Student: What surface does this 92-residue minibinder cover on its target, a CENP-V/GFA domain-containing protein from Gammaproteobacteria?

Target: MENIKGSCLCGSVEYEIVDDLKYAGYCHCSECRRWTGSPFSASGGVAATDFTLLKGKEHLKSYKKGVNSDAYFCQQCSSMVYGDVPDYGMTYVLLGTLDTSPTLRPQWHIYTDYKVDWFEISDNLPQHKENIT

Starting binder: EFTIKLSELPEEQKRKLYRLMFMLMQADHHENPEKVAEEIVKVLGKIVKGDNEKVKELKEKVAELVKNRKMKLMMVLSDDKIRIIVKPKDDN

Computed backbone of the complex, before any changes:
């Protein structure tokens, strides 16, 4: 598998992942919407050992996005790029920061009970609410 | 603790487990991670089929987690395995 490179808006932070996403999806929860300034976040997770920071460690700042999760952004341009979930052995990337398309495409929408009413989902992907009934 | 080998699962079940992991990782900042944990146990029951003592124990602990809110469920990826762990929340 070939690695996929990703970067922040200004290019000061660069990373790569092995093209082996374990999952990819859209999260509509209110925190993801605020975090991205968008109707949802689009992210994909890799095993933590499949992520490599190539450049710009000195430009990264983190935000603690939960007890065991840190979200990283570039302090130069404010781009959110990736986050760590070390207790799960996972690192996730924001798909919009990848330079080329990963093999695994987004598979579902989650937390759609928090979806904004001004955005309409037009794909046929499964939708999952917080109350999984 | 319950361990699943990913290579032994049908692709549909593997994809469902990864969706639940994705939801669980996001649940740290939501009030009800217990609902995701209940669905995980339901999926495990389908994978194992029949009476499995470890799945039964996990189901009972998840029921306690729903009532108590002092327990958490984690899905830990390591190589081709997912370890499913129920343990007390830290008091941090």
């Amino acid at each position: 598998m070939e690695n996929i490179k990703g970067s922040c808006l200004c290019g000061s932070v660069e990373y790569e992942i092995v093209d082996d996403l374990k999952y990819a999806g859209y999260c509509h929860c209110s925190e993801c919407r605020r975090w991205t300034g968008s109707p949802f976040s689009a992210s994909g997770g890799v095993a933590a050992t499949d992520f490599t920071l190539l450049k710009g460690k000195e430009h990264l700042k983190s935000y603690k996005k939960g007890v065991n999760s840190d979200a990283y952004f570039c302090q130069q341009c404010s781009s959110m790029v990736y986050g760590d979930v070390p207790d799960y052995g996972m690192t996730y990337v924001l798909l919009g920061t990848l330079d080329t398309s990963p093999t695994l495409r987004p598979q579902w929408h989650i937390y759609t009970d928090y979806k904004v009413d001004w955005f309409e989902i037009s794909d046929n992907l499964p939708q999952h609410k917080e109350n999984i009934t | 603790e319950f361990t699943i080998k990913l290579s032994e699962l049908p692709e549909e079940q593997k994809r469902k487990l990864y969706r639940l992991m994705f939801m669980l990782m996001q649940a740290d900042h939501h009030e009800n991670p217990e609902k995701v944990a209940e669905e995980i146990v339901k999926v495990l029951g389908k994978i194992v089929k029949g009476d499995n003592e470890k799945v039964k124990e996990l189901k009972e602990k998840v029921a306690e987690l729903v009532k108590n809110r002092k327990m958490k469920l984690m899905m830990v990826l390591s190589d081709d395995k997912i370890r499913i762990i129920v343990k007390p929340k830290d008091d941090n």

Tutor: It covers a surface rich in aromatic residues. The binder's first helix lies across the target's Y23, V85, Y88 and M90 and its loop residues W108, I110, Y111 and H128. The binder's second strand runs beside target D87 and Y88. All structures and binding outcomes here are computed, and none has been checked by experiment.

Student: What does R15→L + R19→I do in the first helix?

Tutor: It is predicted to weaken binding. Both arginines lie against target W108, with R15 also reaching target Q107 and R19 hydrogen bonding to target H128. The candidate has no reliable pose, so its new contacts are unknown. The starting design remains the incumbent, our best so far.

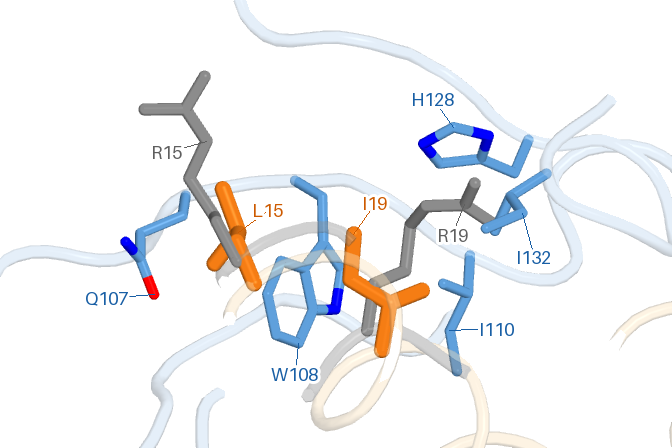
R15→L and R19→I near target Q107, W108 and H128, with old side chains gray, new ones orange and target residues blue. Only one of the repeated predictions is pictured each time, with dashes for its possible hydrogen bonds; only those that persist from model to model count as bonds in the text.

Student: How about R19→K + M21→E + F22→M?

Tutor: The modelled interaction gets weaker, again without a dependable pose. Binder M21 originally meets target M90, and F22 sits among target Y23, G25, W108 and I110. Adding charge and removing a ring may suit these nonpolar partners poorly, and lysine may not replace the arginine's contacts.

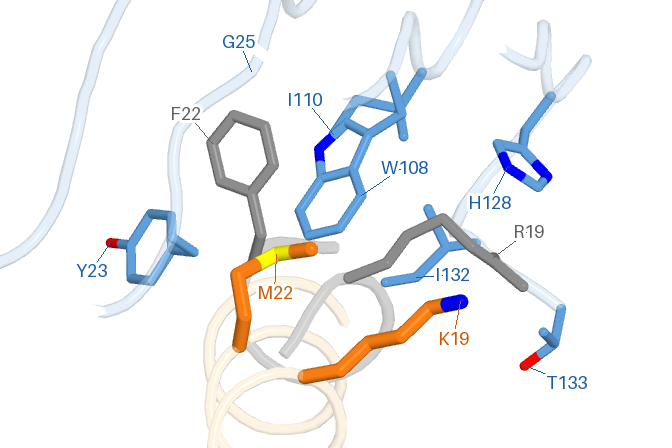
F22→M and R19→K near target Y23, W108, I110 and H128.

Student: And H29→E + M74→L?

Tutor: This pair is predicted to improve binding and is carried forward. Binder H29 hydrogen bonds to target E31, which the new glutamate only brushes. On the second strand, L74 keeps methionine's contact with target D87 and adds Y88, while binder L73 gains a backbone hydrogen bond to that tyrosine. Better strand seating may be the reason, though neither change is isolated.

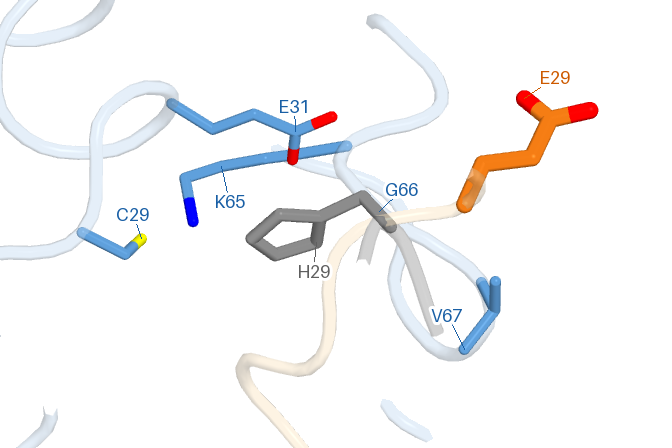
H29→E near target E31, G66 and V67.

Student: What happens with F22→W + L73→M?

Tutor: The modelled interaction gets stronger, making this the incumbent. Tryptophan's larger ring keeps phenylalanine's partners and extends to target Y26 and C27. M73 loses the backbone bond to target Y88, while binder M25 gains one to target N68 and binder D28 meets target V67. Broader helix contact plausibly outweighs the loss.

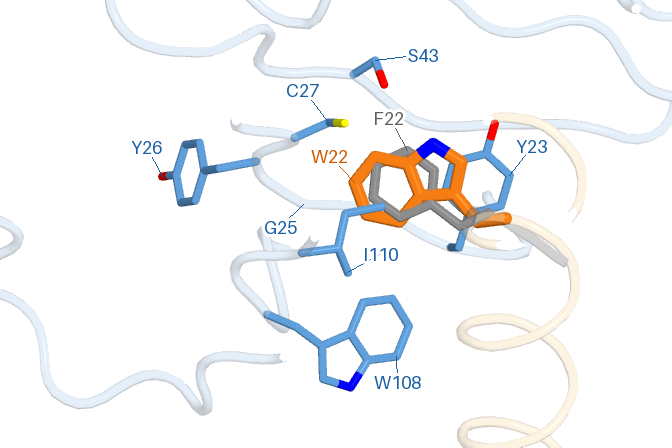
F22→W among target Y23, Y26, C27, W108 and I110.

Student: What about M73→I + L74→A on the strand?

Tutor: It is predicted to impair binding greatly. The contacts don't explain this: A74 still touches target Y88, I73 restores the backbone bond, and binder K72 and K87 gain salt bridges to target D87. Losing leucine's nonpolar bulk is one possible cost.

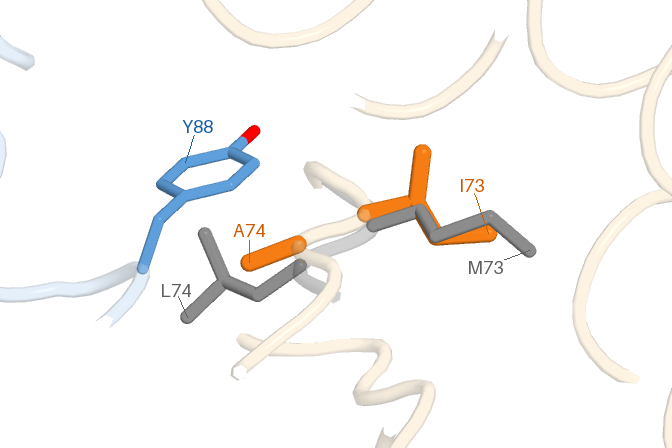
M73→I and L74→A beside target Y88.

Student: How does M21→L + W22→S fare?

Tutor: Binding is predicted to weaken. L21 preserves methionine's contacts with target Y88 and M90, but of tryptophan's partners, S22 retains only target Y23. A small polar side chain probably leaves that patch underfilled.

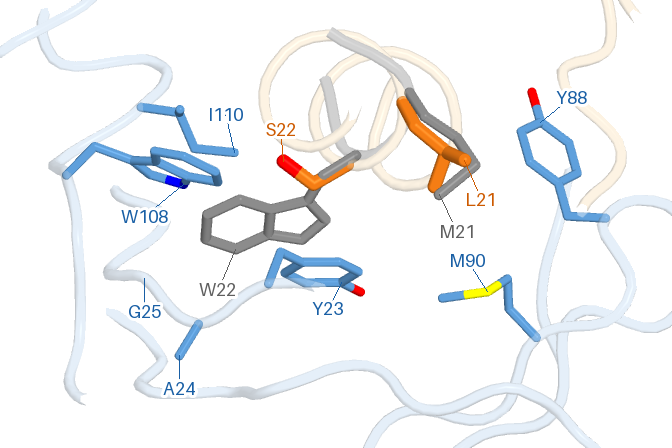
M21→L and W22→S near target Y23, Y88, M90 and W108.

Student: And A27→N + L74→A?

Tutor: The modelled interaction gets much weaker. On the helix, A27 only grazes target Y111, and N27 finds no lasting partner. A74 still reaches target Y88. Both candidates with this alanine fare badly, suggesting that leucine's size matters, although each carries another change.

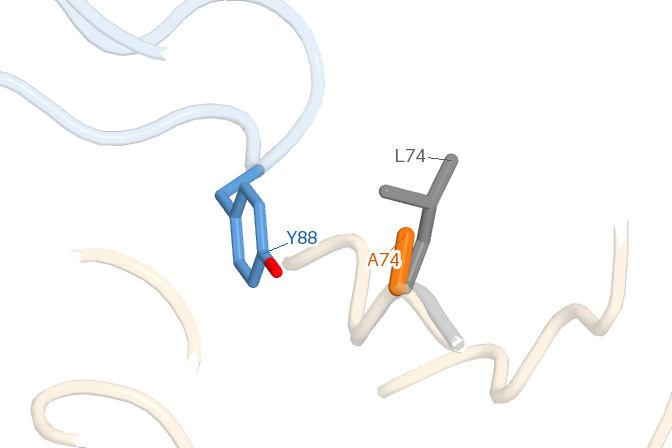
L74→A beside target Y88.

Student: What comes of Q26→W + M75→A?

Tutor: It is predicted to weaken binding sharply. Binder Q26 rests against target C27 and Y111, whereas tryptophan meets target Y92 instead, perhaps because it cannot fit glutamine's place. The strand's A75 keeps methionine's contact with target Y88, but the helix loses its M23 contact with target H128 and its D28 contact with target V67.

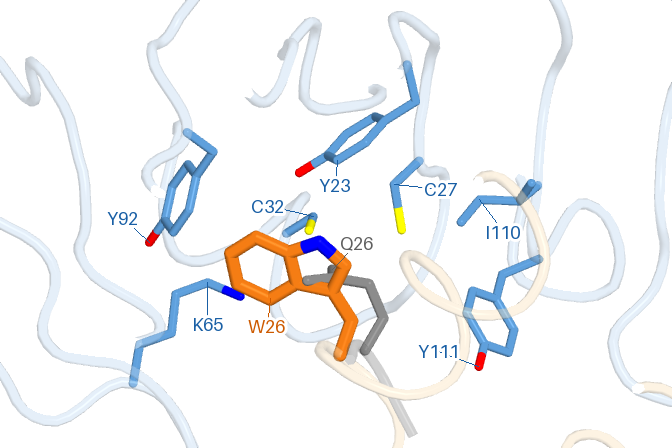
Q26→W near target C27, Y92 and Y111.

Student: Suppose the candidate has L24→H + M25→Y + V76→F?

Tutor: The modelled interaction weakens. H24 hydrogen bonds to target Y88, which leucine only skims, and F76 lies more fully than valine against target D87 and Y88. Y25 bonds to target Y23 but gives up target M90. Binder Q26 also leaves target C27, and binder L74 leaves target Y88, so the new bonds may not repay the disturbed packing.

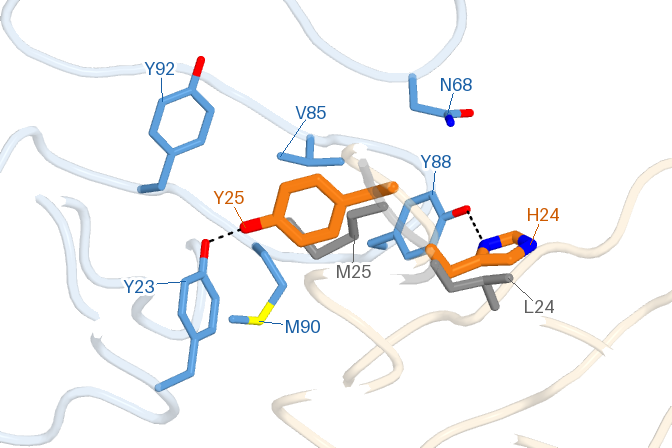
L24→H and M25→Y near target Y23, V85, Y88 and M90.

Student: What does R15→Q + R19→G do?

Tutor: It is predicted to impair binding. Q15 turns a faint contact with target Q107 into a hydrogen bond. Glycine, however, has no side chain to replace R19's packing against target W108, I110 and H128, or its bond to H128. It may also loosen the helix, where M23 loses its backbone bond to target Y111.

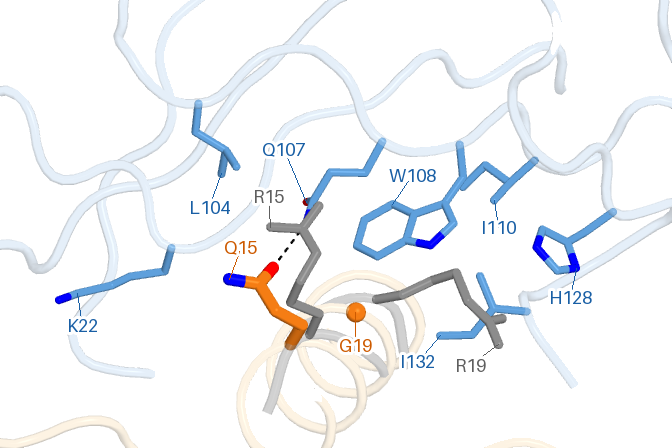
R15→Q and R19→G near target Q107, W108, I110 and H128.

Student: And R19→N + Q26→N?

Tutor: Here the modelled interaction gets far weaker. N19 hydrogen bonds to target W108 but no longer reaches I110 or H128. N26 trades target C27 and Y111 for I110, and binder M23 loses its hold on target I110 and Y111. The asparagines seem too short to preserve this arrangement.

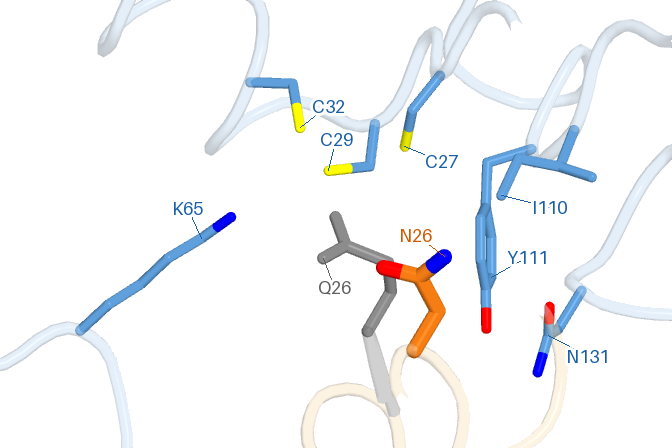
Q26→N near target C27, I110 and Y111.

Student: How about W22→F + D28→E + V76→I?

Tutor: Binding is predicted to weaken greatly. F22 gives up target Y26 and C27. Binder D28 already lies near the target's negatively charged E31, and the longer E28 leaves target G66 and V67 to press against it, which may add repulsion. I76 meets target Y88 more fully than valine does. The three effects cannot be separated.

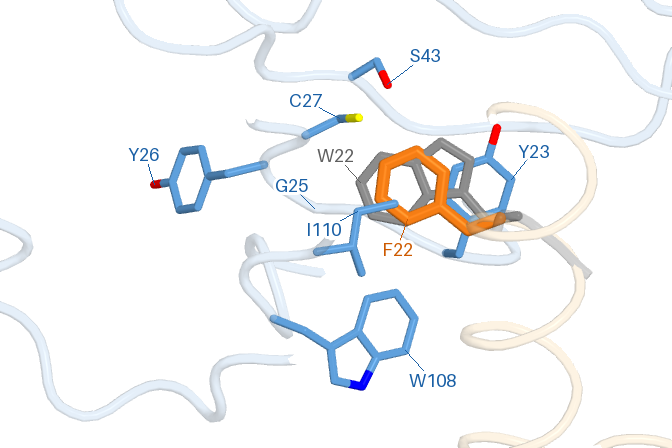
W22→F among target Y23, Y26, C27 and W108.

Student: What happens with L24→N + Q26→A?

Tutor: The pair is predicted to impair binding. N24 gains a hydrogen bond to target Y88, but A26 loses target C27 and scarcely reaches Y111. Removing glutamine's packing is a plausible cause.

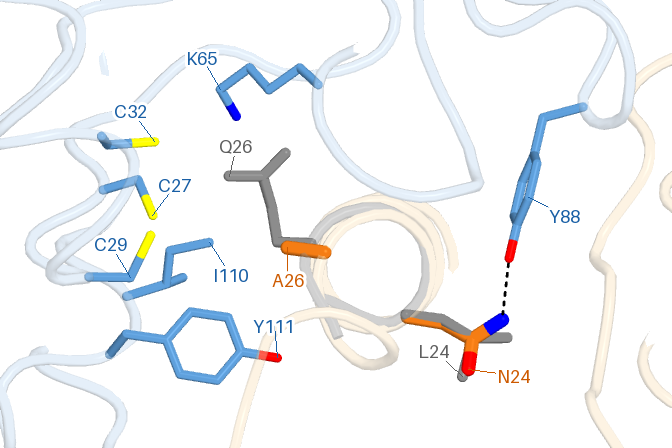
L24→N and Q26→A near target C27, Y88 and Y111.

Student: And W22→Y + A27→Y?

Tutor: The modelled interaction gets weaker. Y22 replaces packing against target Y26 and C27 with hydrogen bonds to the target backbone from G25 to C27. Y27 reaches beyond alanine to lie against target C29 and Y111, while binder R19 loses target I110. The contacts offer no clear explanation, though burying a hydroxyl costs it its bonds to water.

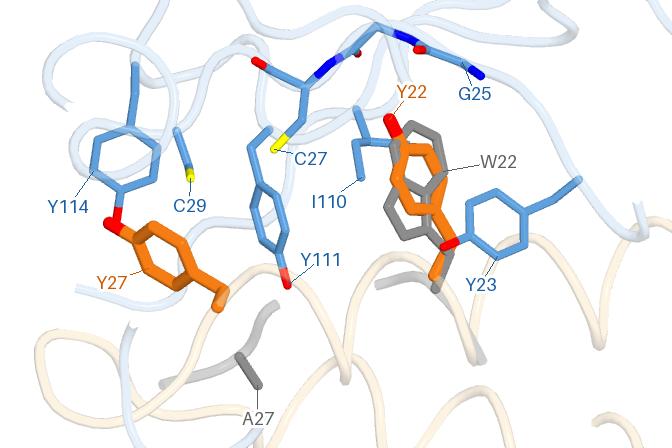
W22→Y and A27→Y near target G25, Y26, C27, C29 and Y111.

Student: What about L20→F + E29→S?

Tutor: Predicted binding is essentially unchanged, so the incumbent stays. F20 firms up a glancing contact with target I132, and S29 hydrogen bonds to target E31 where glutamate has no stable partner. Losses may offset these gains, including binder M25's backbone bond to target N68 and binder M75's contact with target Y88.

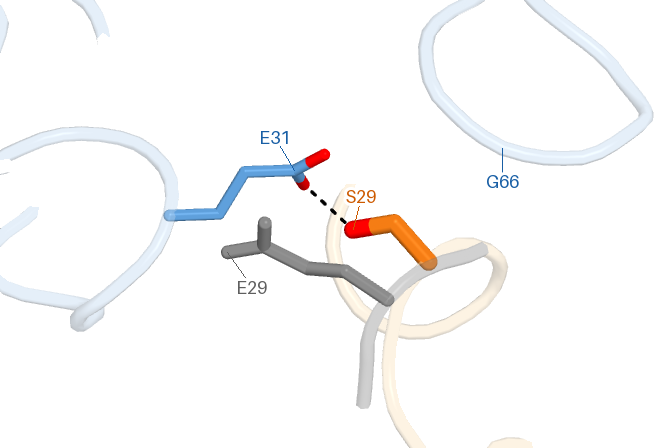
E29→S near target E31 and G66, with the old binder laid onto the new pose.

Student: How does W22→F + L24→V fare?

Tutor: It is predicted to impair binding severely. V24 sits more firmly than leucine against target Y88, but F22 again loses target Y26 and C27. Binder R19, M23 and M25 also lose contacts with target I110, H128 and N68, respectively, hinting at a less well seated helix.

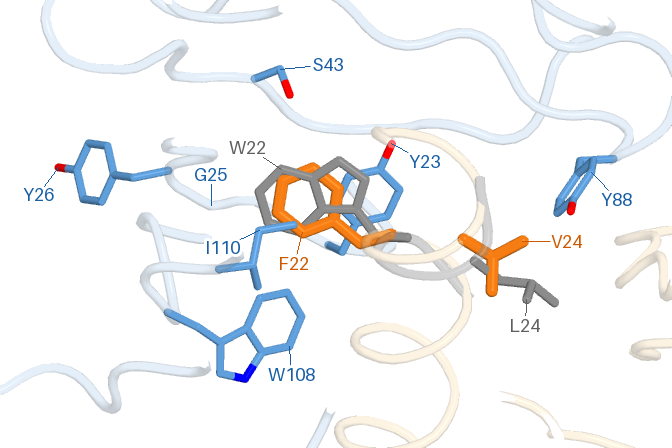
W22→F and L24→V near target Y23, Y26, Y88 and W108.

Student: And W22→F + N32→E + V43→K?

Tutor: This candidate is predicted to strengthen binding and becomes the incumbent. The pose shifts: F22 keeps target Y23, W108 and I110, and trades G25, Y26 and C27 for I132. In a binder loop, E32 loses asparagine's backbone bond to target E130. On the second helix, K43 just brushes target T133, where valine has no regular partner.

Binder R19 moves from target I110 and H128 to I132, binder M23 gains a backbone bond to target N131, and binder D28 bonds to target Y88. Since W22→F also appears in two candidates with much weaker predicted binding, its value seems to depend on the accompanying changes and the pose.

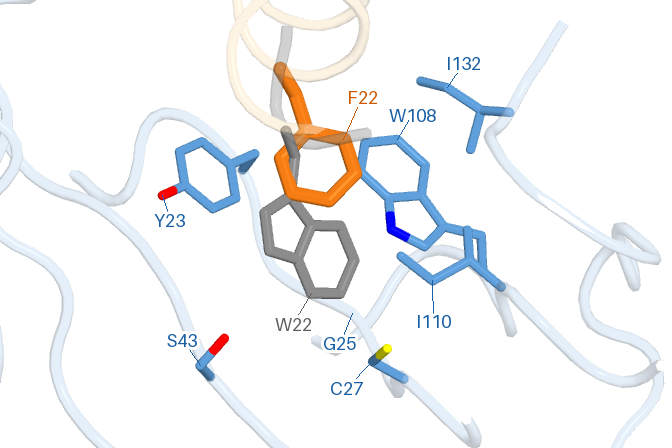
W22→F among target Y23, W108, I110 and I132.

Student: Which design is best overall?

Tutor: This incumbent, which differs from the start by H29→E + N32→E + V43→K + L73→M + M74→L. Its modelled interaction is much stronger than the starting design's, and its interface is predicted with confidence.

Final binder: EFTIKLSELPEEQKRKLYRLMFMLMQADEHEEPEKVAEEIVKKLGKIVKGDNEKVKELKEKVAELVKNRKMKMLMVLSDDKIRIIVKPKDDN

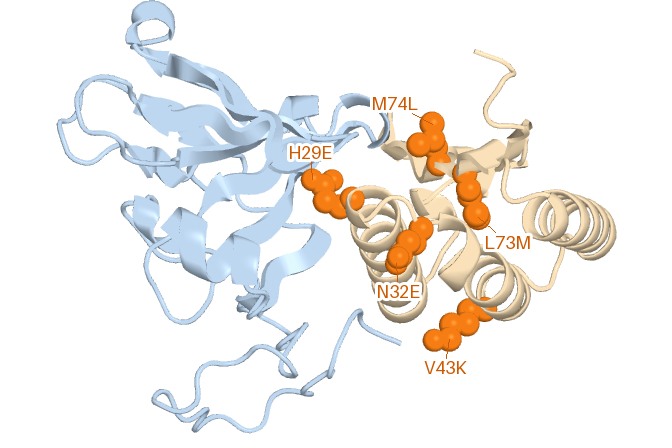
The whole final complex, with the target pale blue, the binder pale orange and side chains that differ from the start as orange spheres.

Student: So what does this target want from a binder?

Tutor: The predictions favor a nonpolar helix face with polar edges. At binder position 22, they favor phenylalanine or tryptophan, depending on the pose, against target Y23, W108 and I110. Binder M21, L24 and M25 together cover target Y23, V85, Y88 and M90. The long side chains of binder R19, M23 and Q26 engage the target's tail, N131 to T133, while binder D28 and E29 hydrogen bond to target N68 and S69, respectively.

On the strand, they favor leucine at 74 against target D87 and Y88, with binder positions 73 and 77 making backbone hydrogen bonds to that tyrosine. Binder L77 also covers target K22, A47 and M90.

They disfavor candidates that shorten binder R19, shrink or greatly enlarge Q26, remove the ring at 22, put alanine at 74, or push an acidic side chain against target E31. Extra hydrogen bonds often fail to make up for lost packing. Every candidate combines changes, so these preferences for individual positions remain inferences.